Interviewer: The target is a type II toxin-antitoxin system HigB family toxin from Rhodospirillales: MRLLGTGVLTALIEREEKNNIRQGEALRGALKTWRLIVRTSMWKKTTEVQAQFGTADHVGNNRMVFNVCGNKYRLVVLFNYIVPVARVRFAGTHSEYDKIDAKTI

The starting nanobody, numbered sequentially along its chain, is: QVQLQESGGGLVQPGGSLRLSCAASGDTFDRILMGWYRQSPGKQRELVATILKAFGTGHVYSVKGRFTISRENAKNAWYLQMNSLKPEDTGVYYCHALFLNEEQSWGQGTQVTVSS

Structure prediction before any mutation:
Amino acid sequence: MRLLGTGVLTALIEREEKNNIRQGEALRGALKTWRLIVRTSMWKKTTEVQAQFGTADHVGNNRMVFNVCGNKYRLVVLFNYIVPVARVRFAGTHSEYDKIDAKTI
Amino acid sequence: QVQLQESGGGLVQPGGSLRLSCAASGDTFDRILMGWYRQSPGKQRELVATILKAFGTGHVYSVKGRFTISRENAKNAWYLQMNSLKPEDTGVYYCHALFLNEEQSWGQGTQVTVSS
């Protein structure tokens, strides 16, 4: 799929590397893998994404939540399966995720 | 370039079991994904099960609880244990690998037939 809105991933990685280099490097590695899988996948529906990412959850309005580095980070991604495109709407810690509305961000 | 070879396919009765094996040869550094796909007659190839580096395993809903993907890094191999087989599981099963350099490798396919 085309992957858009990745600037928030870069910002999170850089912030987390400044706070803790080991954790930031782990996040950078995990997101490199995540980006590649999204770019090389041709998902047609939510259940195909969940088949690939077993912990991914559909939260409404074509948005899925991904867990990264266990439960430390969340991504909210808007999918259009017809174009196709995946747009990252949010990337942050679990506590930052708790402060947003995943259905509308 | 990595070459993949499937084995373990065959004819089995409903409720039976099969174990598929994928052997990888060549340079397997930076393999980030190992998986199994299947293609039923008249349908597109679909993901069955996967192991992702850093994200764990996934399965398509229709096989969850019946199929188990596993790997054996020392043998450069991964497996699909298929239990409680149903006629709708019939198809050609392909092993698959994705690498960090965006290269993909596919096996030649092994036939699984579930019928009385």
């Amino acid at each position: 799929m085309r992957l858009l809105g990745t600037g928030v991933l870069t910002a999170l990685i850089e912030r987390e590397e400044k706070n803790n280099i080991r954790q930031g490097e782990a996040l950078r590695g995990a997101l490199k893998t995540w980006r590649l899988i999204v770019r090389t996948s041709m998902w047609k529906k939510t259940t195909e994404v969940q088949a690939q990412f077993g912990t991914a959850d559909h939260v409404g309005n074509n948005r899925m939540v991904f867990n990264v580095c266990g439960n430390k980070y969340r991504l909210v991604v808007l999918f259009n399966y017809i174009v196709p495109v995946a747009r990252v709407r949010f990337a942050g810690t679990h506590s930052e995720y708790d402060k947003i509305d995943a259905k509308t961000i | 370039q990595v070459q993949l070879q499937e084995s373990g396919g065959g004819l089995v009765q409903p409720g039976g079991s099969l174990r598929l094996s994928c052997a990888a040869s060549g340079d397997t550094f930076d393999r980030i994904l190992m998986g199994w796909y299947r293609q039923s007659p008249g349908k597109q190839r679909e993901l069955v099960a996967t192991i992702l580096k850093a994200f764990g395993t996934g399965h398509v809903y229709s096989v969850k609880g019946r199929f188990t993907i596993s790997r054996e890094n020392a043998k450069n191999a991964w497996y699909l244990q298929m239990n409680s087989l149903k006629p709708e599981d019939t198809g050609v099963y392909y092993c698959h690998a994705l690498f960090l350099n965006e290269e993909q490798s596919w096996g030649q396919g092994t036939q699984v037939t579930v019928s009385s």

Designer: Every structure and outcome here is predicted from modelled complexes rather than measured.

Interviewer: What does F55→E do in the binder's CDR2?

Designer: It underperforms the starting design in silico. The phenylalanine lies against target A30, T33, W34, F53 and V68, whereas glutamate yields no reliable pose. A charge probably suits this largely nonpolar patch poorly. The start remains our template.

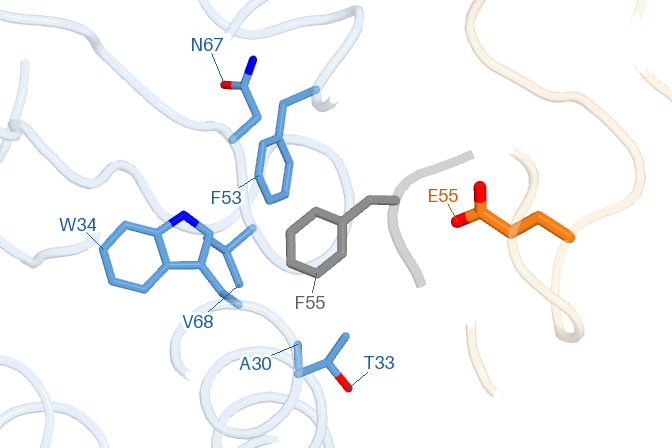
F55→E, overlaid on the earlier pose near target W34, F53 and V68, with the old side chain gray, the new one orange and target residues blue. Here and below, any dashes link polar atoms that lie close in one sampled model; the text follows the consensus of the predictions, so the two can differ.

Interviewer: And L52→Y, in the same loop?

Designer: This also underperforms, so leucine stays. It touches target I37 and F53, but with tyrosine the complex cannot be placed with confidence. The ring may be too bulky there.

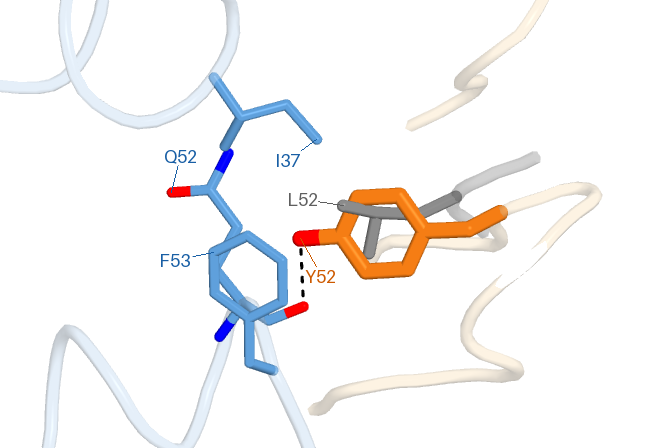
L52→Y beside target I37, Q52 and F53.

Interviewer: How does I32→V fare in CDR1?

Designer: It outperforms by a wide margin and becomes the template. Isoleucine meets target T33 and L36 on a helix; valine, one carbon smaller, keeps only T33. Perhaps it relieves crowding, though the contacts alone don't explain the gain.

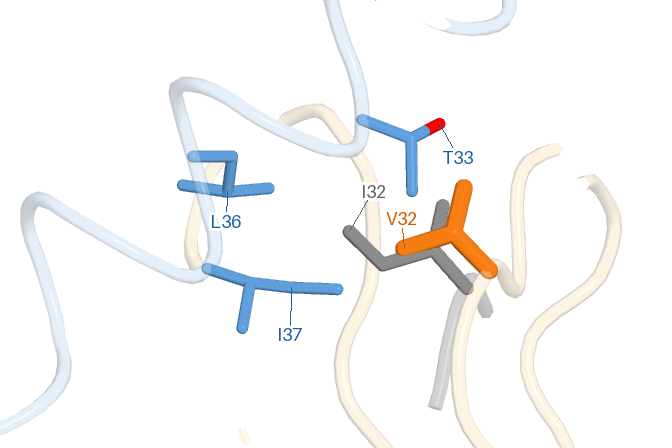
I32→V near target T33, L36 and I37.

Interviewer: What about L52→F in CDR2?

Designer: That underperforms heavily and is dropped. Leucine's contacts with target I37 and F53 give way to an uncertain pose. Phenylalanine lacks tyrosine's hydroxyl, so the ring itself is the likely shared problem.

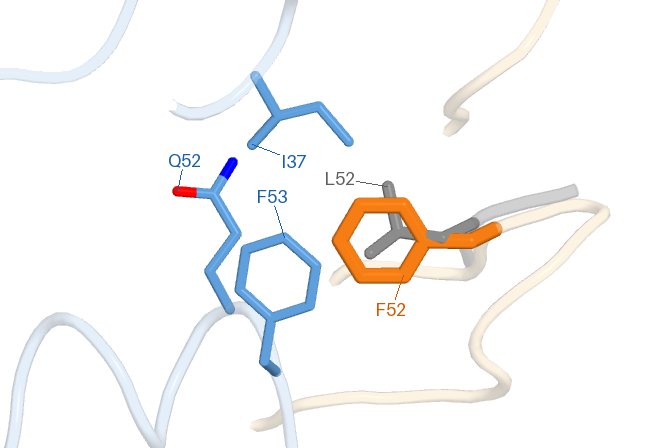
L52→F alongside target I37, Q52 and F53.

Interviewer: And L52→I?

Designer: Isoleucine strongly outperforms in silico and joins the template. It retains target I37 and F53 and adds Q52. Binder L33 also gains contact with I37, although binder T50 loses its hydrogen bond to Q52 and F55 leaves target T33. Since these isomers are the same size, branching nearer the backbone presumably fits better.

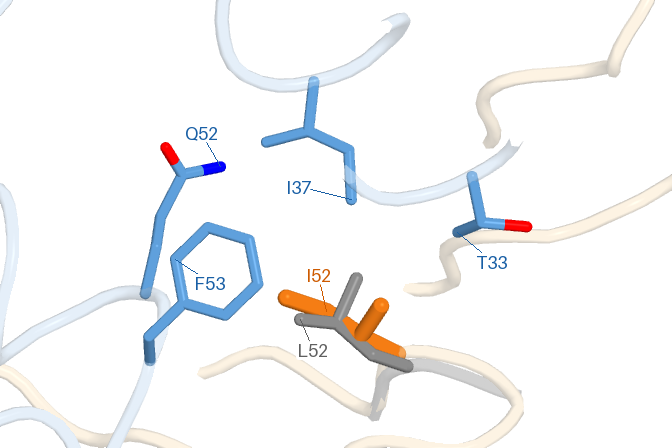
L52→I among target T33, I37, Q52 and F53.

Interviewer: What happens with T50→V/I52→H/F55→S, all in CDR2?

Designer: Together they underperform badly, and none is kept. Binder T50 had rested on target Q52, with I52 and F55 covering the neighbouring hydrophobic surface; now no dependable pose emerges. Making those two polar could be responsible, but the substitutions aren't separated.

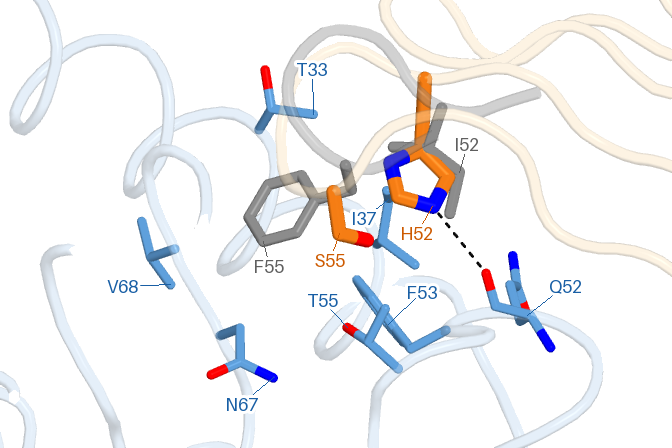
I52→H/F55→S near target I37, Q52, F53 and V68.

Interviewer: How about G58→L, further along CDR2?

Designer: The template far outperforms it, so glycine stays. That residue only grazes target A51, Q52 and G54, and leucine leaves the docking uncertain. There may be no room for a side chain, or the loop may need glycine's backbone freedom.

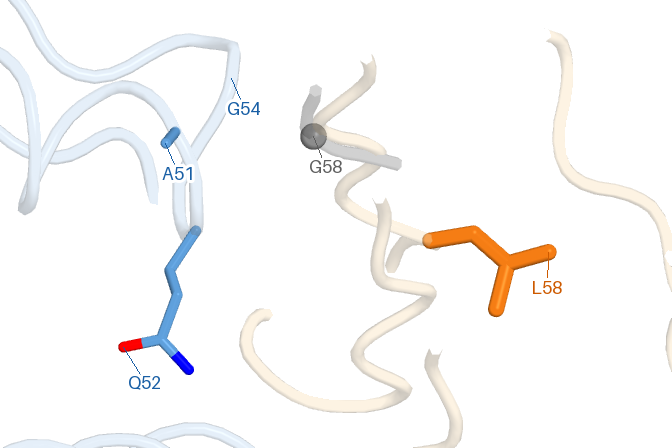
G58→L overlaid on the earlier pose beside target A51, Q52 and G54.

Interviewer: What comes of A54→H in that loop?

Designer: It performs about level with the template and isn't adopted. Alanine and histidine both touch target A30, so the larger, more polar ring seems tolerated without adding much.

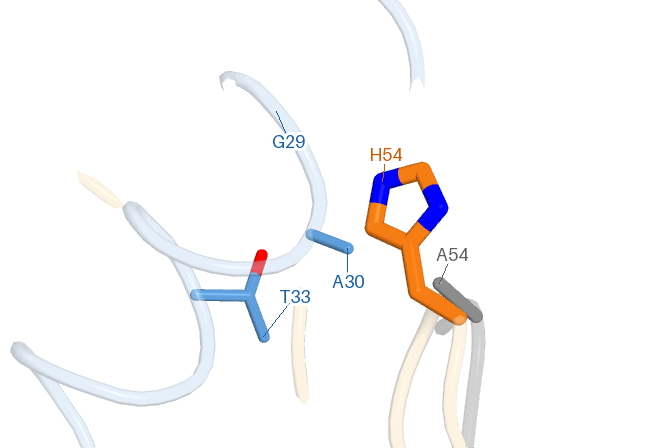
A54→H next to target G29, A30 and T33.

Interviewer: And F55→L?

Designer: Leucine underperforms by a large margin, and we keep phenylalanine. It holds target W34 and V68 and picks up T33, but loses A30 and F53. Hydrophobicity alone seems insufficient; a broad, flat ring probably spans this patch better.

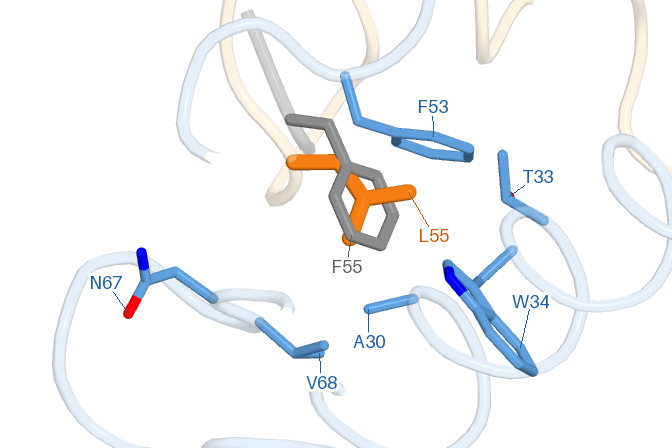
F55→L facing target A30, T33, W34, F53 and V68.

Interviewer: What about F55→R?

Designer: Again the variant greatly underperforms and is discarded. In place of the ring's contacts with target A30, W34, F53 and V68, there is no trustworthy pose. Taken with glutamate, this suggests that neither charge suits the site.

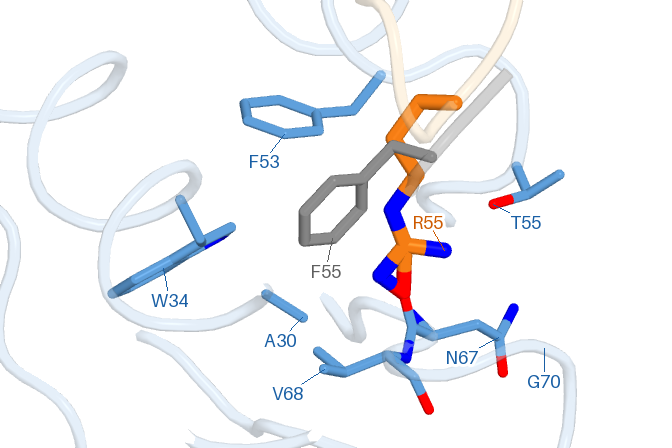
F55→R near target A30, W34, F53 and V68.

Interviewer: How does F29→S/A54→H/E102→G do, across the three CDRs?

Designer: It outperforms in silico, and all three enter the template. Binder position 29 has no consistent target contact before or after, and 54 still touches target A30. Glycine at 102 gives up glutamate's salt bridge to target R39 and only brushes L36, where glutamate had packed. Histidine alone changed little, so the gain may come from either other substitution or the combination. The contacts don't account for it.

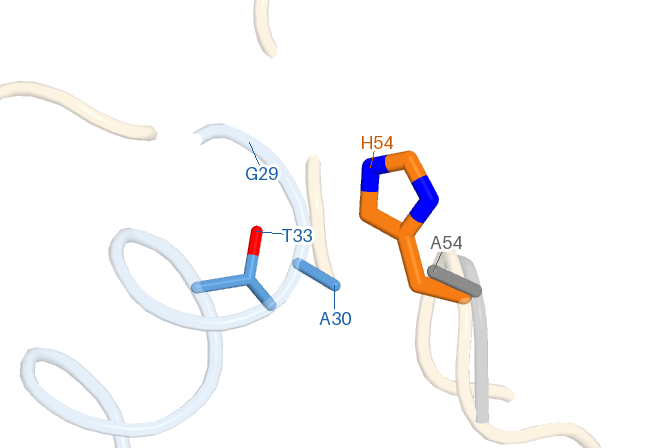
A54→H, one of this step's substitutions, near target G29, A30 and T33.

Interviewer: What does L33→S do in CDR1?

Designer: The result is roughly a tie, and leucine stays. Serine loses target I37, and binder V32 comes off target T33. Meanwhile binder L98 reaches I37, F55 reaches T33 and H54 meets G29, which may compensate.

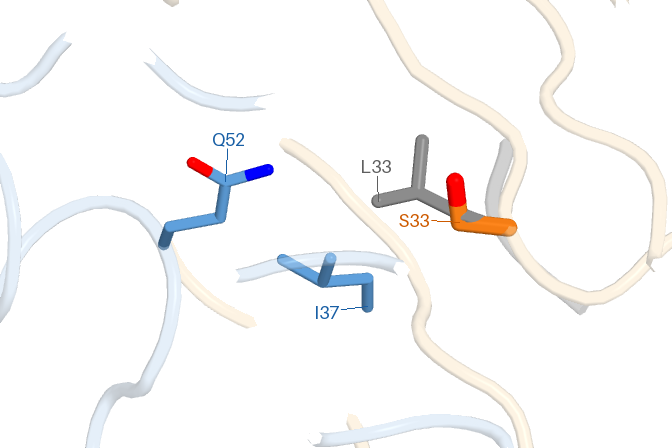
L33→S with target I37 and Q52.

Interviewer: And L100→W in CDR3?

Designer: It neither outperforms nor underperforms appreciably, so the template stands. Leucine touches target K32, and tryptophan extends to T33 and L36. Binder V32 also gains L36, while H54 meets target G29 and hydrogen-bonds to T33. More contact doesn't bring a better prediction here.

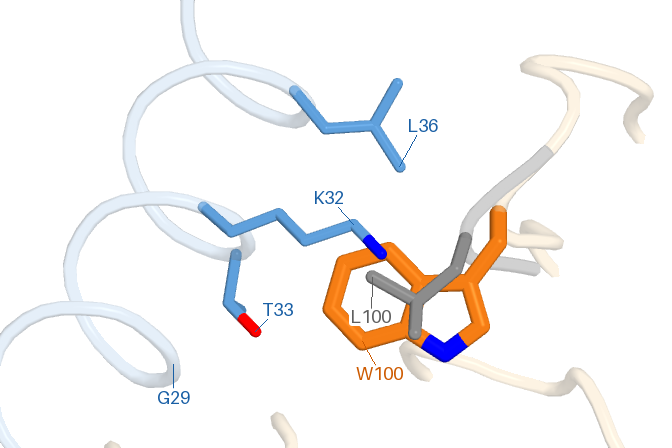
L100→W along target G29, K32, T33 and L36.

Interviewer: What about L33→F/G58→L/F99→Q, one in each CDR?

Designer: This set underperforms sharply and is left behind. Binder 33 trades target I37 for a glancing touch on Q52, while 99 skims L36 either way. Leucine at 58 presses against target A51, Q52 and G54, and binder H54 and F55 gain G29 and T33, respectively. However, binder T50 loses Q52, I52 loses F53, and H59 loses its backbone hydrogen bond to A51. G58→L did poorly alone, making it a plausible contributor, but the others may matter too.

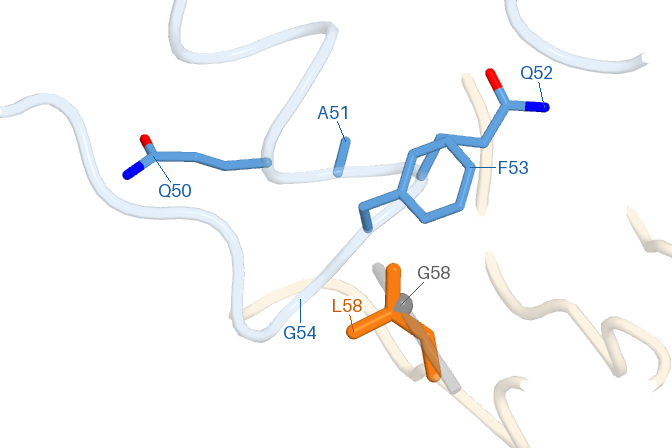
G58→L, one of this step's substitutions, beside target A51, Q52 and G54.

Interviewer: How does I52→S fare in CDR2?

Designer: Serine underperforms, and isoleucine is retained. The contacts with target I37, Q52 and F53 disappear. New hydrogen bonds, from binder T50 to target Q52 and binder H54 to target T33, apparently can't replace that packing, even with H54 also touching G29.

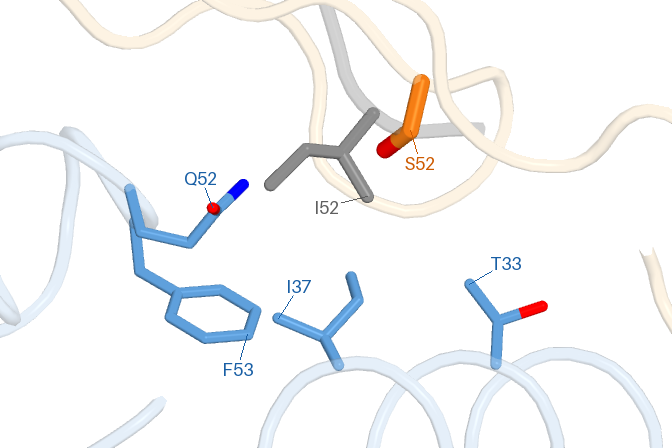
I52→S near target T33, I37, Q52 and F53.

Interviewer: And G58→W?

Designer: It underperforms substantially in silico, so glycine remains. Where glycine lay lightly against the target, tryptophan leans on its G54 and T55. Binder H54 gains G29, but V32 loses target T33, T50 loses Q52, and the H59 backbone bond to A51 goes. As with leucine, added bulk seems to disturb the loop's close approach.

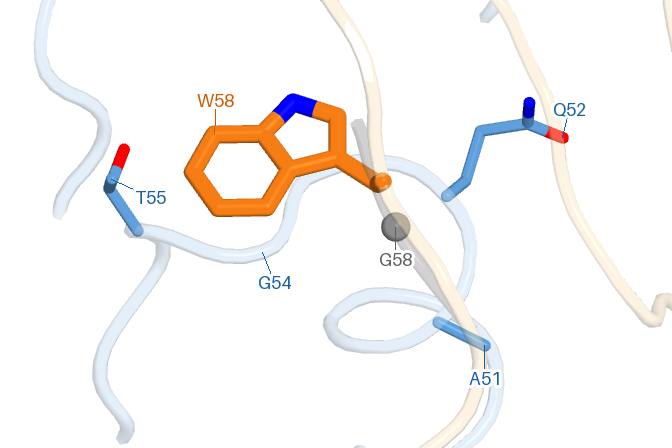
G58→W beside target A51, Q52, G54 and T55.

Interviewer: What does T57→R do next door?

Designer: Performance is essentially unchanged, and threonine stays. Both residues make only marginal contact with target G54, so the long, charged side chain probably finds little to engage.

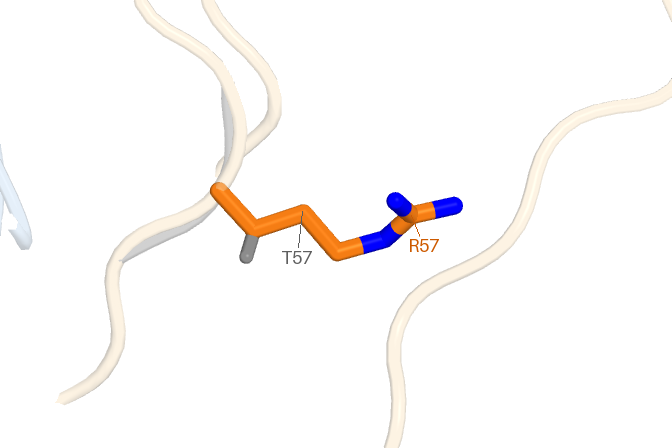
T57→R, with no target residue close enough to be drawn.

Interviewer: Which design is best overall?

Designer: The template carrying F29→S/I32→V/L52→I/A54→H/E102→G. It far outperforms the start in silico, and its interface is predicted with confidence.

Its sequence is: QVQLQESGGGLVQPGGSLRLSCAASGDTSDRVLMGWYRQSPGKQRELVATIIKHFGTGHVYSVKGRFTISRENAKNAWYLQMNSLKPEDTGVYYCHALFLNGEQSWGQGTQVTVSS

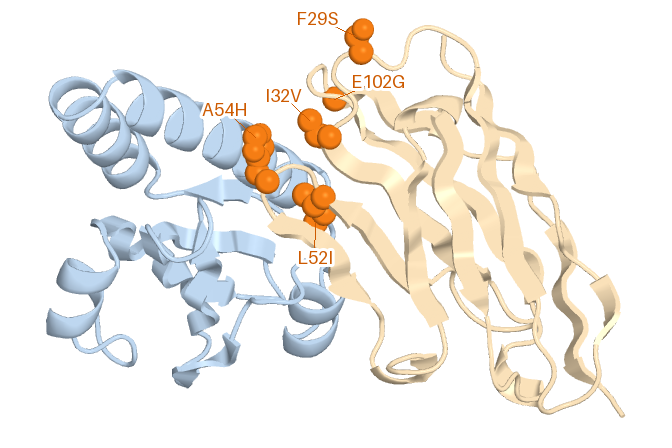
The whole final complex, with the target pale blue, the binder pale orange and side chains that differ from the start as orange spheres.

Interviewer: What does this target want from a binder?

Designer: The predictions favor closely fitted hydrophobic side chains, centred on CDR2. Binder 55 does best as phenylalanine, against target A30, W34, F53 and V68. Binder 52 does best as isoleucine, against target I37, Q52 and F53, and binder 32 prefers valine to isoleucine beside target T33.

They also favor glycine at binder 58, next to the backbone hydrogen bond between binder H59 and target A51. Binder L47 and T50 cover target Q52, while L98 and L100 meet target L36 and K32. Binder 33, 54, 57 and 100 each tolerate the single substitution tried, and the salt bridge to target R39 appears dispensable.

The changes to avoid, on these predictions, are charge or a smaller aliphatic side chain at binder 55, aromatic rings or serine at 52, and bulk at 58.